Nanobody edits against a rubredoxin-like domain

A tyrosine set in a helix is the landmark of this site on the rubredoxin-like domain-containing protein from Weeksellaceae. The site also takes in other aromatic rings, isoleucines and charged side chains. All the structures here are computational predictions, and every outcome is calculated from the modelled interface rather than measured.

The target sequence is: MIEYNCRVCGFNIFPDEFWEDESPTYLICPCCGCESGNDDYKIDSIKQYRDIWISKGAKWFNPKEIPEDWHLEEQLEKIPTKFR

The starting nanobody is: QVQLQESGGGLVQAGGSLRLSCAASGRNSPPFNNGWFRQAPGKEREFVAAINWFLDETKYVDSVKGRFTISRDNSKNTVYLEMNSLKPEDTAVYYCGALRRISDILTGPEDYDYWGQGTQVTVSS

A model of the two together, with the target as the first chain:
């Protein structure tokens, strides 16, 4: 199963991949800065990362990548259910 | 694998300024914790400054407070150390270090996972 959505923030990195089955790609989410395989391996780590990121204002790791009309709440709805 | 490359060192007169850069490269994630350390001949590597992008925090050794500023540009994967009002006692090889984990700012060299090769800073009196 290929994962295109960041487990932390829901950012869709298609056509790149954050995870393929149980194998991380080690790509960095340009939105929250999460690295697949290091920061998103366990659900507790995912939730801790997300809580800190939101509490600091949900800043983009790479601001040049911000999509037009971006809204935090809409992106968070894209987080896969099992990682909420 | 994070690869770090320092630049910007050189010879300056006391009271002068330098800006050091630490560029990170490779396909691995940029580290959250970045630190500058320095080592004078015959001495152990000592902490100078650190920044944590994720926690939005910085820390400095007392002897450089007000003179040195650490900053980070994620779009360039680069950490900077702006050094002003340089003194001869600032003479050392300056190393940048990086630590991937989410944690408080760490000041011990043993806590850092990745290191650059160093850049020489020489301050003449």

Numbering runs sequentially along each chain, without an antibody scheme. The starting design, which has no reliable placement on the target, is the first baseline.

The first variant combines S29T in CDR1 with D56F in CDR2, where neither old residue has contacts we can trust. It underperforms in silico and is dropped. It cannot be placed reliably either, so there is no structural explanation.

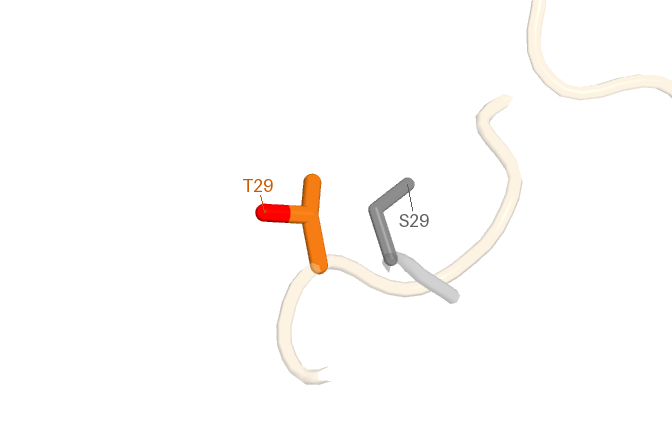
S29T, with the old binder laid onto the new pose and no target residue near enough to draw; close-ups show old side chains in gray, new ones in orange and target residues in blue. Dashes in these pictures mark polar contacts in a single prediction; some don't hold up in repeat predictions, and the text doesn't count them.

F54L replaces a CDR2 phenylalanine that likewise has no dependable partners. The edit is expected to enhance affinity and becomes the baseline. The nanobody now takes a defined position, with Leu54 against the target's helical Tyr49, Ile52 and Trp53. Leucine probably fits among these bulky groups more easily than a rigid ring, while keeping the contact hydrophobic.

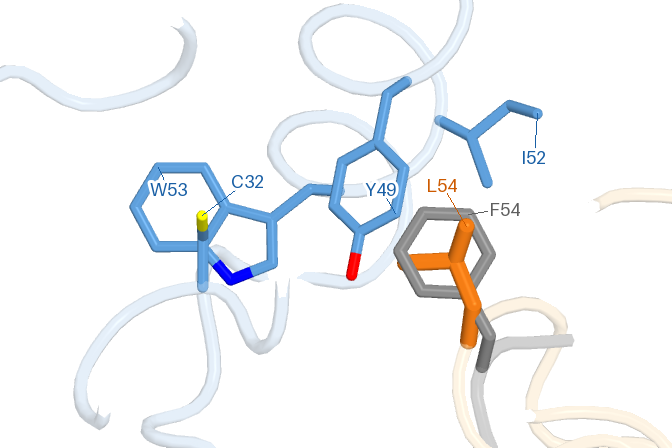
F54L beside target Cys32, Tyr49, Ile52 and Trp53.

R27E, N28R and S29T rewrite a stretch of CDR1, where Arg27 lies against target Tyr26, Asn28 against target Tyr26 and Glu35, and Ser29 against target Ile28. This variant underperforms badly in silico. Its placement becomes uncertain, perhaps because the loop no longer matches the target's strands, though no single edit can be blamed.

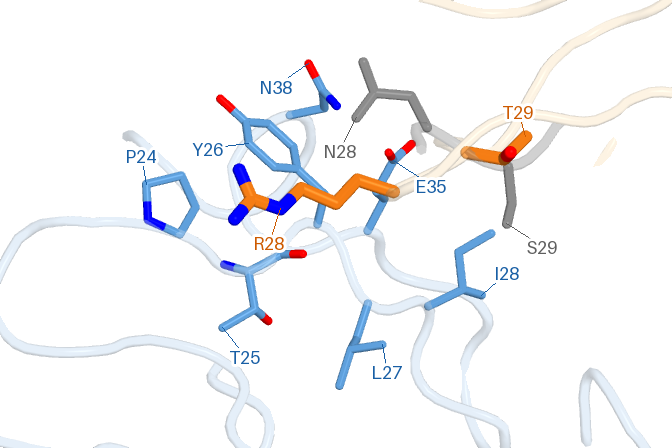
N28R and S29T, laid onto the earlier design's pose, near target Tyr26, Ile28 and Glu35.

Next come L55E and R100L. Leu55 has a backbone hydrogen bond with target Lys56, and Arg100 in CDR3 grazes target Glu35, Asn38 and Asp39. The pair is expected to reduce affinity sharply, and no convincing complex emerges. Removing a positive charge beside an acidic patch is one plausible cost, and the new glutamate may be another.

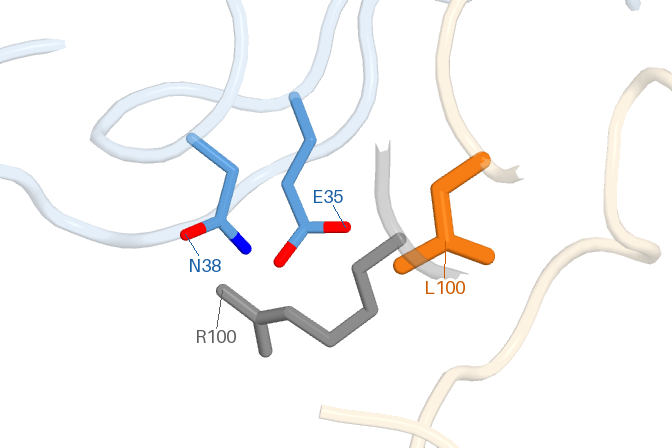
R100L with target Glu35 and Asn38.

L55F and D56N alter the same leucine and its neighbour Asp56, which forms a salt bridge with target Lys59. A large reduction in affinity is expected. The model no longer settles on a position. Asparagine cannot preserve the charge pairing, but its effect is inseparable from that of the added ring.

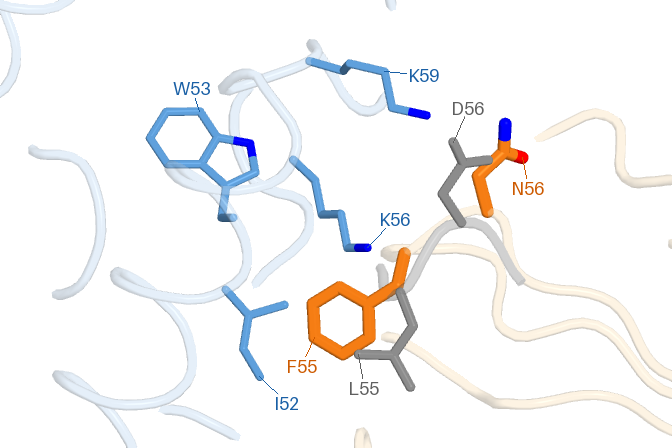
L55F and D56N, laid onto the earlier design's pose, near target Ile52, Trp53, Lys56 and Lys59.

S29G removes the side chain resting on target Ile28, while D56L replaces the partner of target Lys59. In silico, this variant falls far below the baseline. It too lacks a dependable placement, which could reflect a more flexible CDR1, the missing charge, or both.

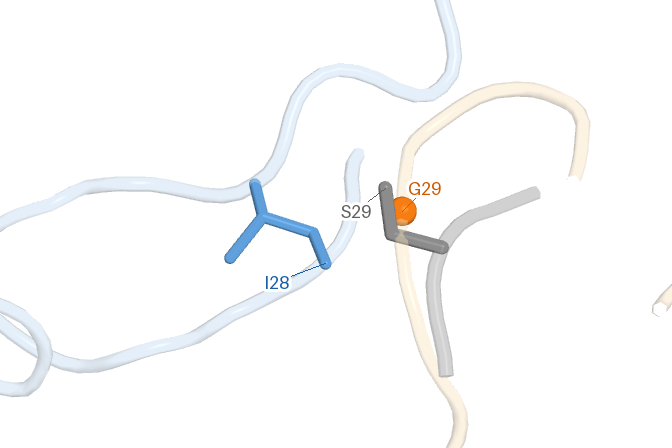
S29G, laid onto the earlier design's pose, beside target Ile28.

P30L, F32I and I102V span CDR1 and CDR3. Pro30 brushes target Ile28, Phe32 sits against target Gly33, Tyr49 and Phe61, and Ile102 meets target Gln48 and Tyr49. The variant outperforms the baseline in silico, and all three edits are carried forward. Leu30 skims target Ile28 and Phe61, Ile32 only grazes the phenylalanine's former partners, and Val102 retains target Tyr49. Framework Ser75 reaches target Lys64, while the binder's Asp56 loses its salt bridge. These mostly lighter contacts do not readily explain the gain, although smaller side chains at 32 and 102 might relieve crowding.

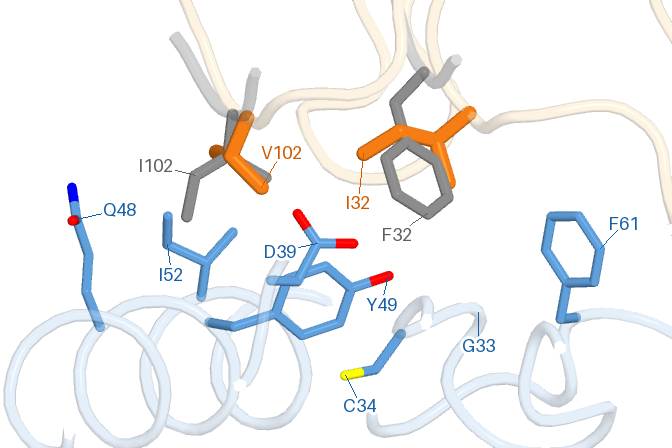
I102V and F32I among target Gly33, Gln48, Tyr49 and Phe61.

I32K puts a charge where isoleucine lightly touches target Gly33, Tyr49 and Phe61. It is expected to reduce affinity greatly and is set aside. Yet Lys32 hydrogen-bonds to the backbone of target Gly33, forms a salt bridge with target Glu35 and leans on target Phe61. Elsewhere, Leu55 loses its backbone hydrogen bond with target Lys56, so accommodating the lysine this way may pull CDR2 out of position.

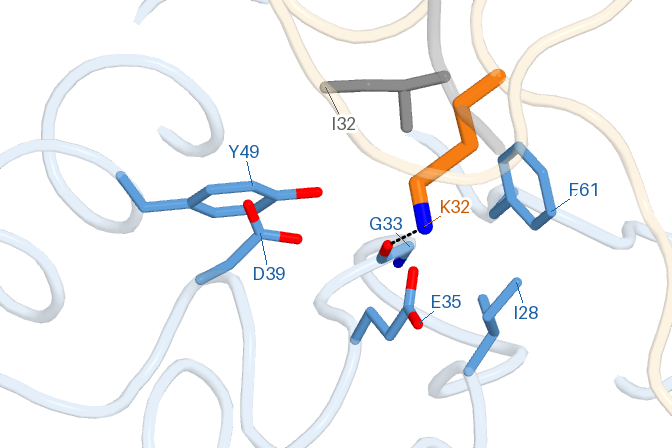
I32K with target Gly33, Glu35, Asp39, Tyr49 and Phe61.

S29L, I32V and L54G change the serine on target Ile28, the lightly engaged Ile32, and the leucine on the target helix. The combination underperforms severely in silico, and its position cannot be assigned. Glycine leaves nothing to cover target Tyr49, Ile52 and Trp53, a likely cost, although the CDR1 edits may contribute.

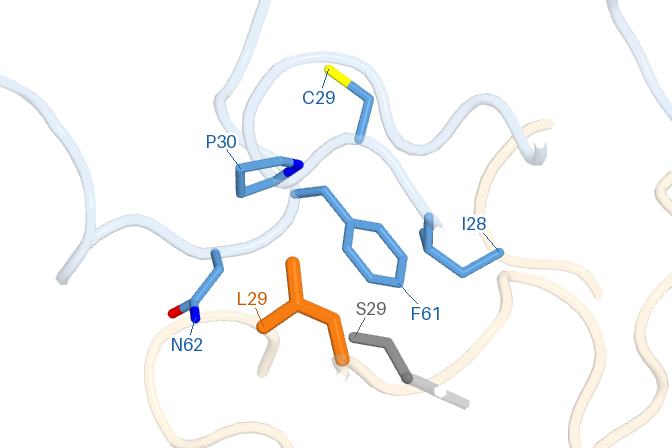
S29L near target Ile28, Pro30, Phe61 and Asn62.

With L30I, L54D and V102Y, the residues replaced are Leu30, at the edge of target Ile28 and Phe61, and Leu54 and Val102, which both rest on target Tyr49. Expected affinity drops steeply. No trustworthy arrangement remains, possibly because aspartate is costly to bury against a hydrophobic helix, or because tyrosine is too large for the valine's space.

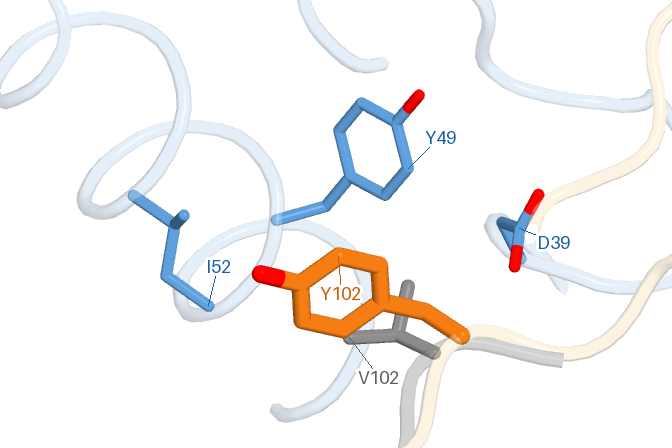
V102Y, laid onto the earlier design's pose, near target Asp39, Tyr49 and Ile52.

S103D changes a CDR3 serine that has no consistent contact with the target. It is expected to enhance affinity and joins the baseline. Asp103 hydrogen-bonds to target Gln48, presumably because its carboxylate reaches farther than a hydroxyl and is a good acceptor for the glutamine's amide.

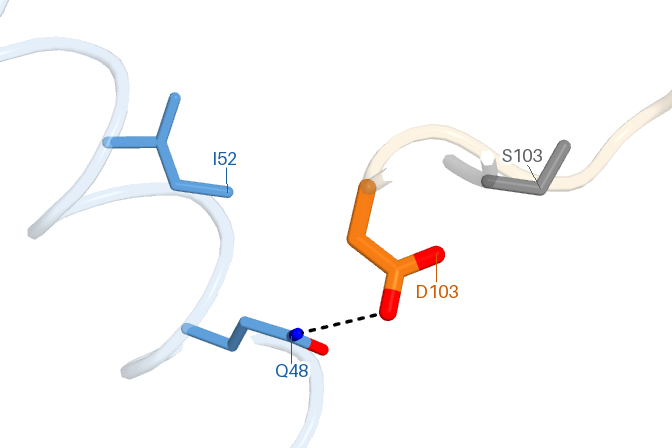
S103D with target Gln48 and Ile52.

S29N exchanges the serine lying against target Ile28 for a larger amide. The variant underperforms in silico, so the serine stays. Asn29 finds no lasting partner, suggesting that it gives up a small contact for nothing in return.

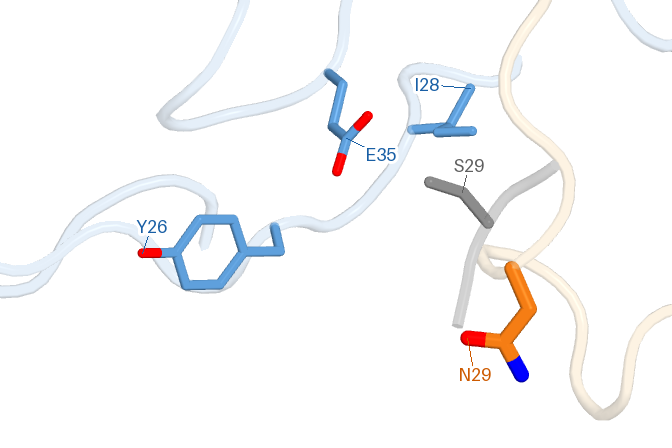
S29N near target Tyr26, Ile28 and Glu35.

S29N and I32K now come together, replacing the serine on target Ile28 and the isoleucine that skims target Gly33, Tyr49 and Phe61. The pair outperforms the baseline by a wide margin in silico, and both edits are kept. Asn29 hydrogen-bonds to target Glu35 and the backbone of target Tyr26, while nestling against target Ile28. Lys32 lies along target Tyr49 and Phe61, bonds to the backbone of target Gly33, and this time forms its salt bridge with target Asp39.

Each edit was unfavorable alone. A reasonable inference is that they cooperate, with the asparagine taking target Glu35 and the lysine settling toward the other acid. However, Asp103 was absent when I32K was tried alone, so it may also matter.

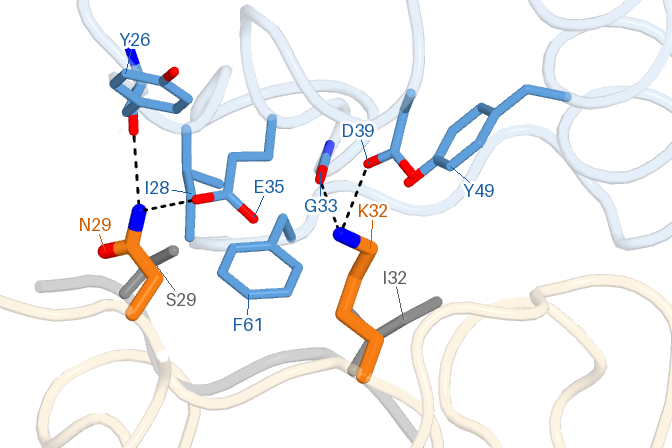
I32K and S29N with target Tyr26, Ile28, Gly33, Glu35 and Asp39.

N29P and L54D replace the asparagine bonded to target Tyr26 and Glu35 and the leucine on the target helix. Together they are expected to reduce affinity heavily. The complex becomes ill-defined. Proline lacks the amide for those bonds and aspartate is a poor match for a hydrophobic surface, so either could be responsible.

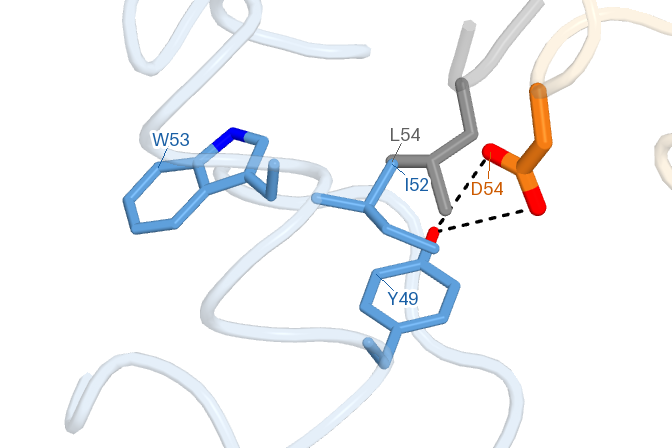
L54D facing target Tyr49, Ile52 and Trp53.

N29H, E57Y and V102T change that same asparagine, a CDR2 glutamate just touching target Lys56, and the valine on target Tyr49. This variant underperforms in silico. His29 keeps only target Ile28, Tyr57 has no regular partner, and Thr102 brushes target Asn38, Asp39 and Tyr49. Arg100 gains a backbone hydrogen bond with target Asn38, but Asp103 releases target Gln48. The lost bonds and looser packing probably outweigh that gain.

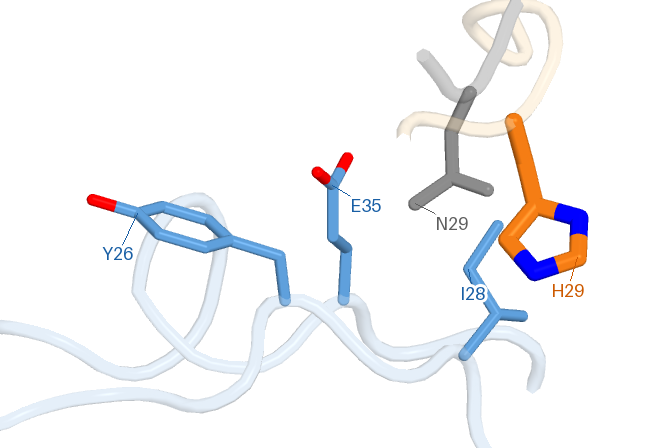
N29H beside target Tyr26, Ile28 and Glu35.

N29Y alone puts a ring in place of the amide that engages target Tyr26, Ile28 and Glu35. Reduced affinity is expected. Tyr29 lies against target Ile28, Phe61 and Asn62, hydrogen-bonding to the last. The binder's Arg72, Ser75 and Arg100 pick up target Phe61, Lys64 and Asn38 respectively, while Asp103 again loses target Gln48. The new contacts seem a poor trade for the bonds surrendered.

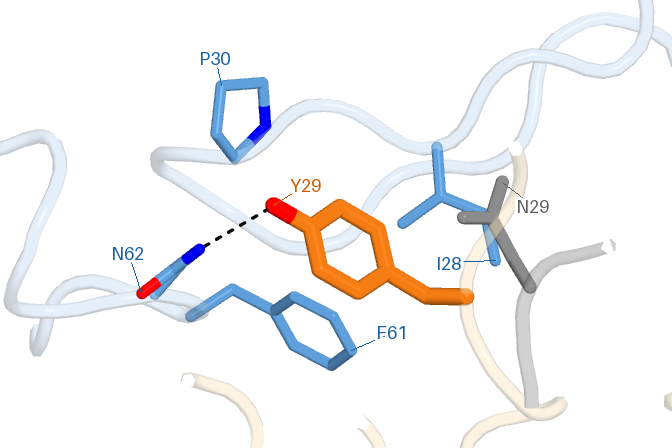
N29Y, with the old binder laid onto the new pose, near target Ile28, Pro30, Phe61 and Asn62.

L55E introduces an acid where leucine makes glancing contact with target Ile52 and Lys56. It underperforms markedly in silico. Glu55 rests on target Ile52 and makes a backbone hydrogen bond with target Lys56, but no salt bridge, and Ser75 gains a backbone bond with target Lys64. Over in CDR1, Asn29 loses its hold on target Tyr26 and Glu35, which suggests that the edit shifts the whole nanobody.

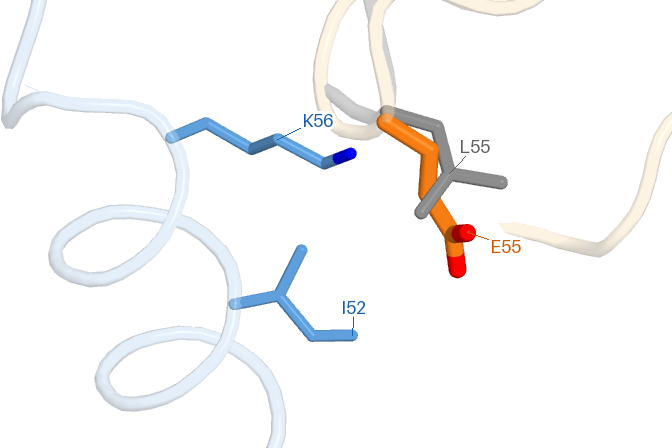
L55E with target Ile52 and Lys56.

W53F, L55Q and R100Q come as a set. The binder's Trp53 sits against target Cys32, Trp60 and Phe61, Leu55 grazes target Ile52 and Lys56, and Arg100 by now has a salt bridge with target Glu35 and touches target Asn38. The set is expected to reduce affinity substantially, and no credible placement survives. The smaller ring and lost charge are both plausible causes, and the glutamine at 55 cannot be excluded.

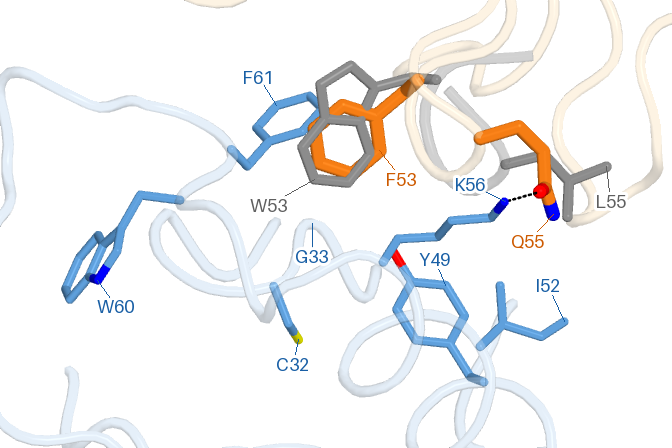
W53F and L55Q among target Cys32, Ile52, Lys56, Trp60 and Phe61.

The best design overall is the baseline established by S29N with I32K. It differs from the start by S29N, P30L, F32K, F54L, I102V and S103D, far outperforms it in silico, and has a confidently predicted interface.

Its sequence is: QVQLQESGGGLVQAGGSLRLSCAASGRNNLPKNNGWFRQAPGKEREFVAAINWLLDETKYVDSVKGRFTISRDNSKNTVYLEMNSLKPEDTAVYYCGALRRVDDILTGPEDYDYWGQGTQVTVSS

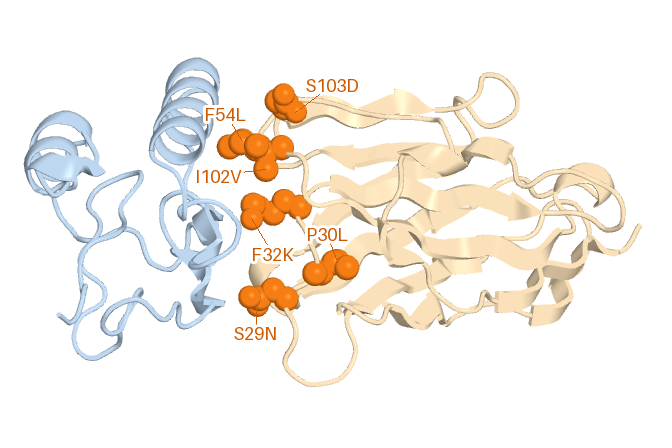
The whole final complex, with the target in pale blue, the binder in pale orange and side chains that differ from the start as orange spheres.

For this target, the predictions favor a hydrophobic centre with well-placed polar groups around it. Leucine at binder position 54 covers target Tyr49, Ile52 and Trp53, tryptophan at 53 meets target Cys32, Trp60 and Phe61, and valine at 102 adds to the cover on target Tyr49. Asparagine at 29 and lysine at 32 are favored as a pair, bonding to the target's strand backbone and to its Glu35 and Asp39. Aspartate at 103 reaches target Gln48. The final model also pairs Asp56 with target Lys59, Arg100 with target Glu35, and framework Asn74 with the backbone of target Phe61, though no variant tests these alone.

The predictions argue against glutamate at 55, a ring at 29, and either half of the asparagine and lysine pair without the other. More tentatively, since the edits came in combinations, they disfavor glycine or aspartate at 54, a smaller ring at 53, and removing the charges at 56 or 100. They favor new contacts that leave CDR1 and CDR2 both seated on the target.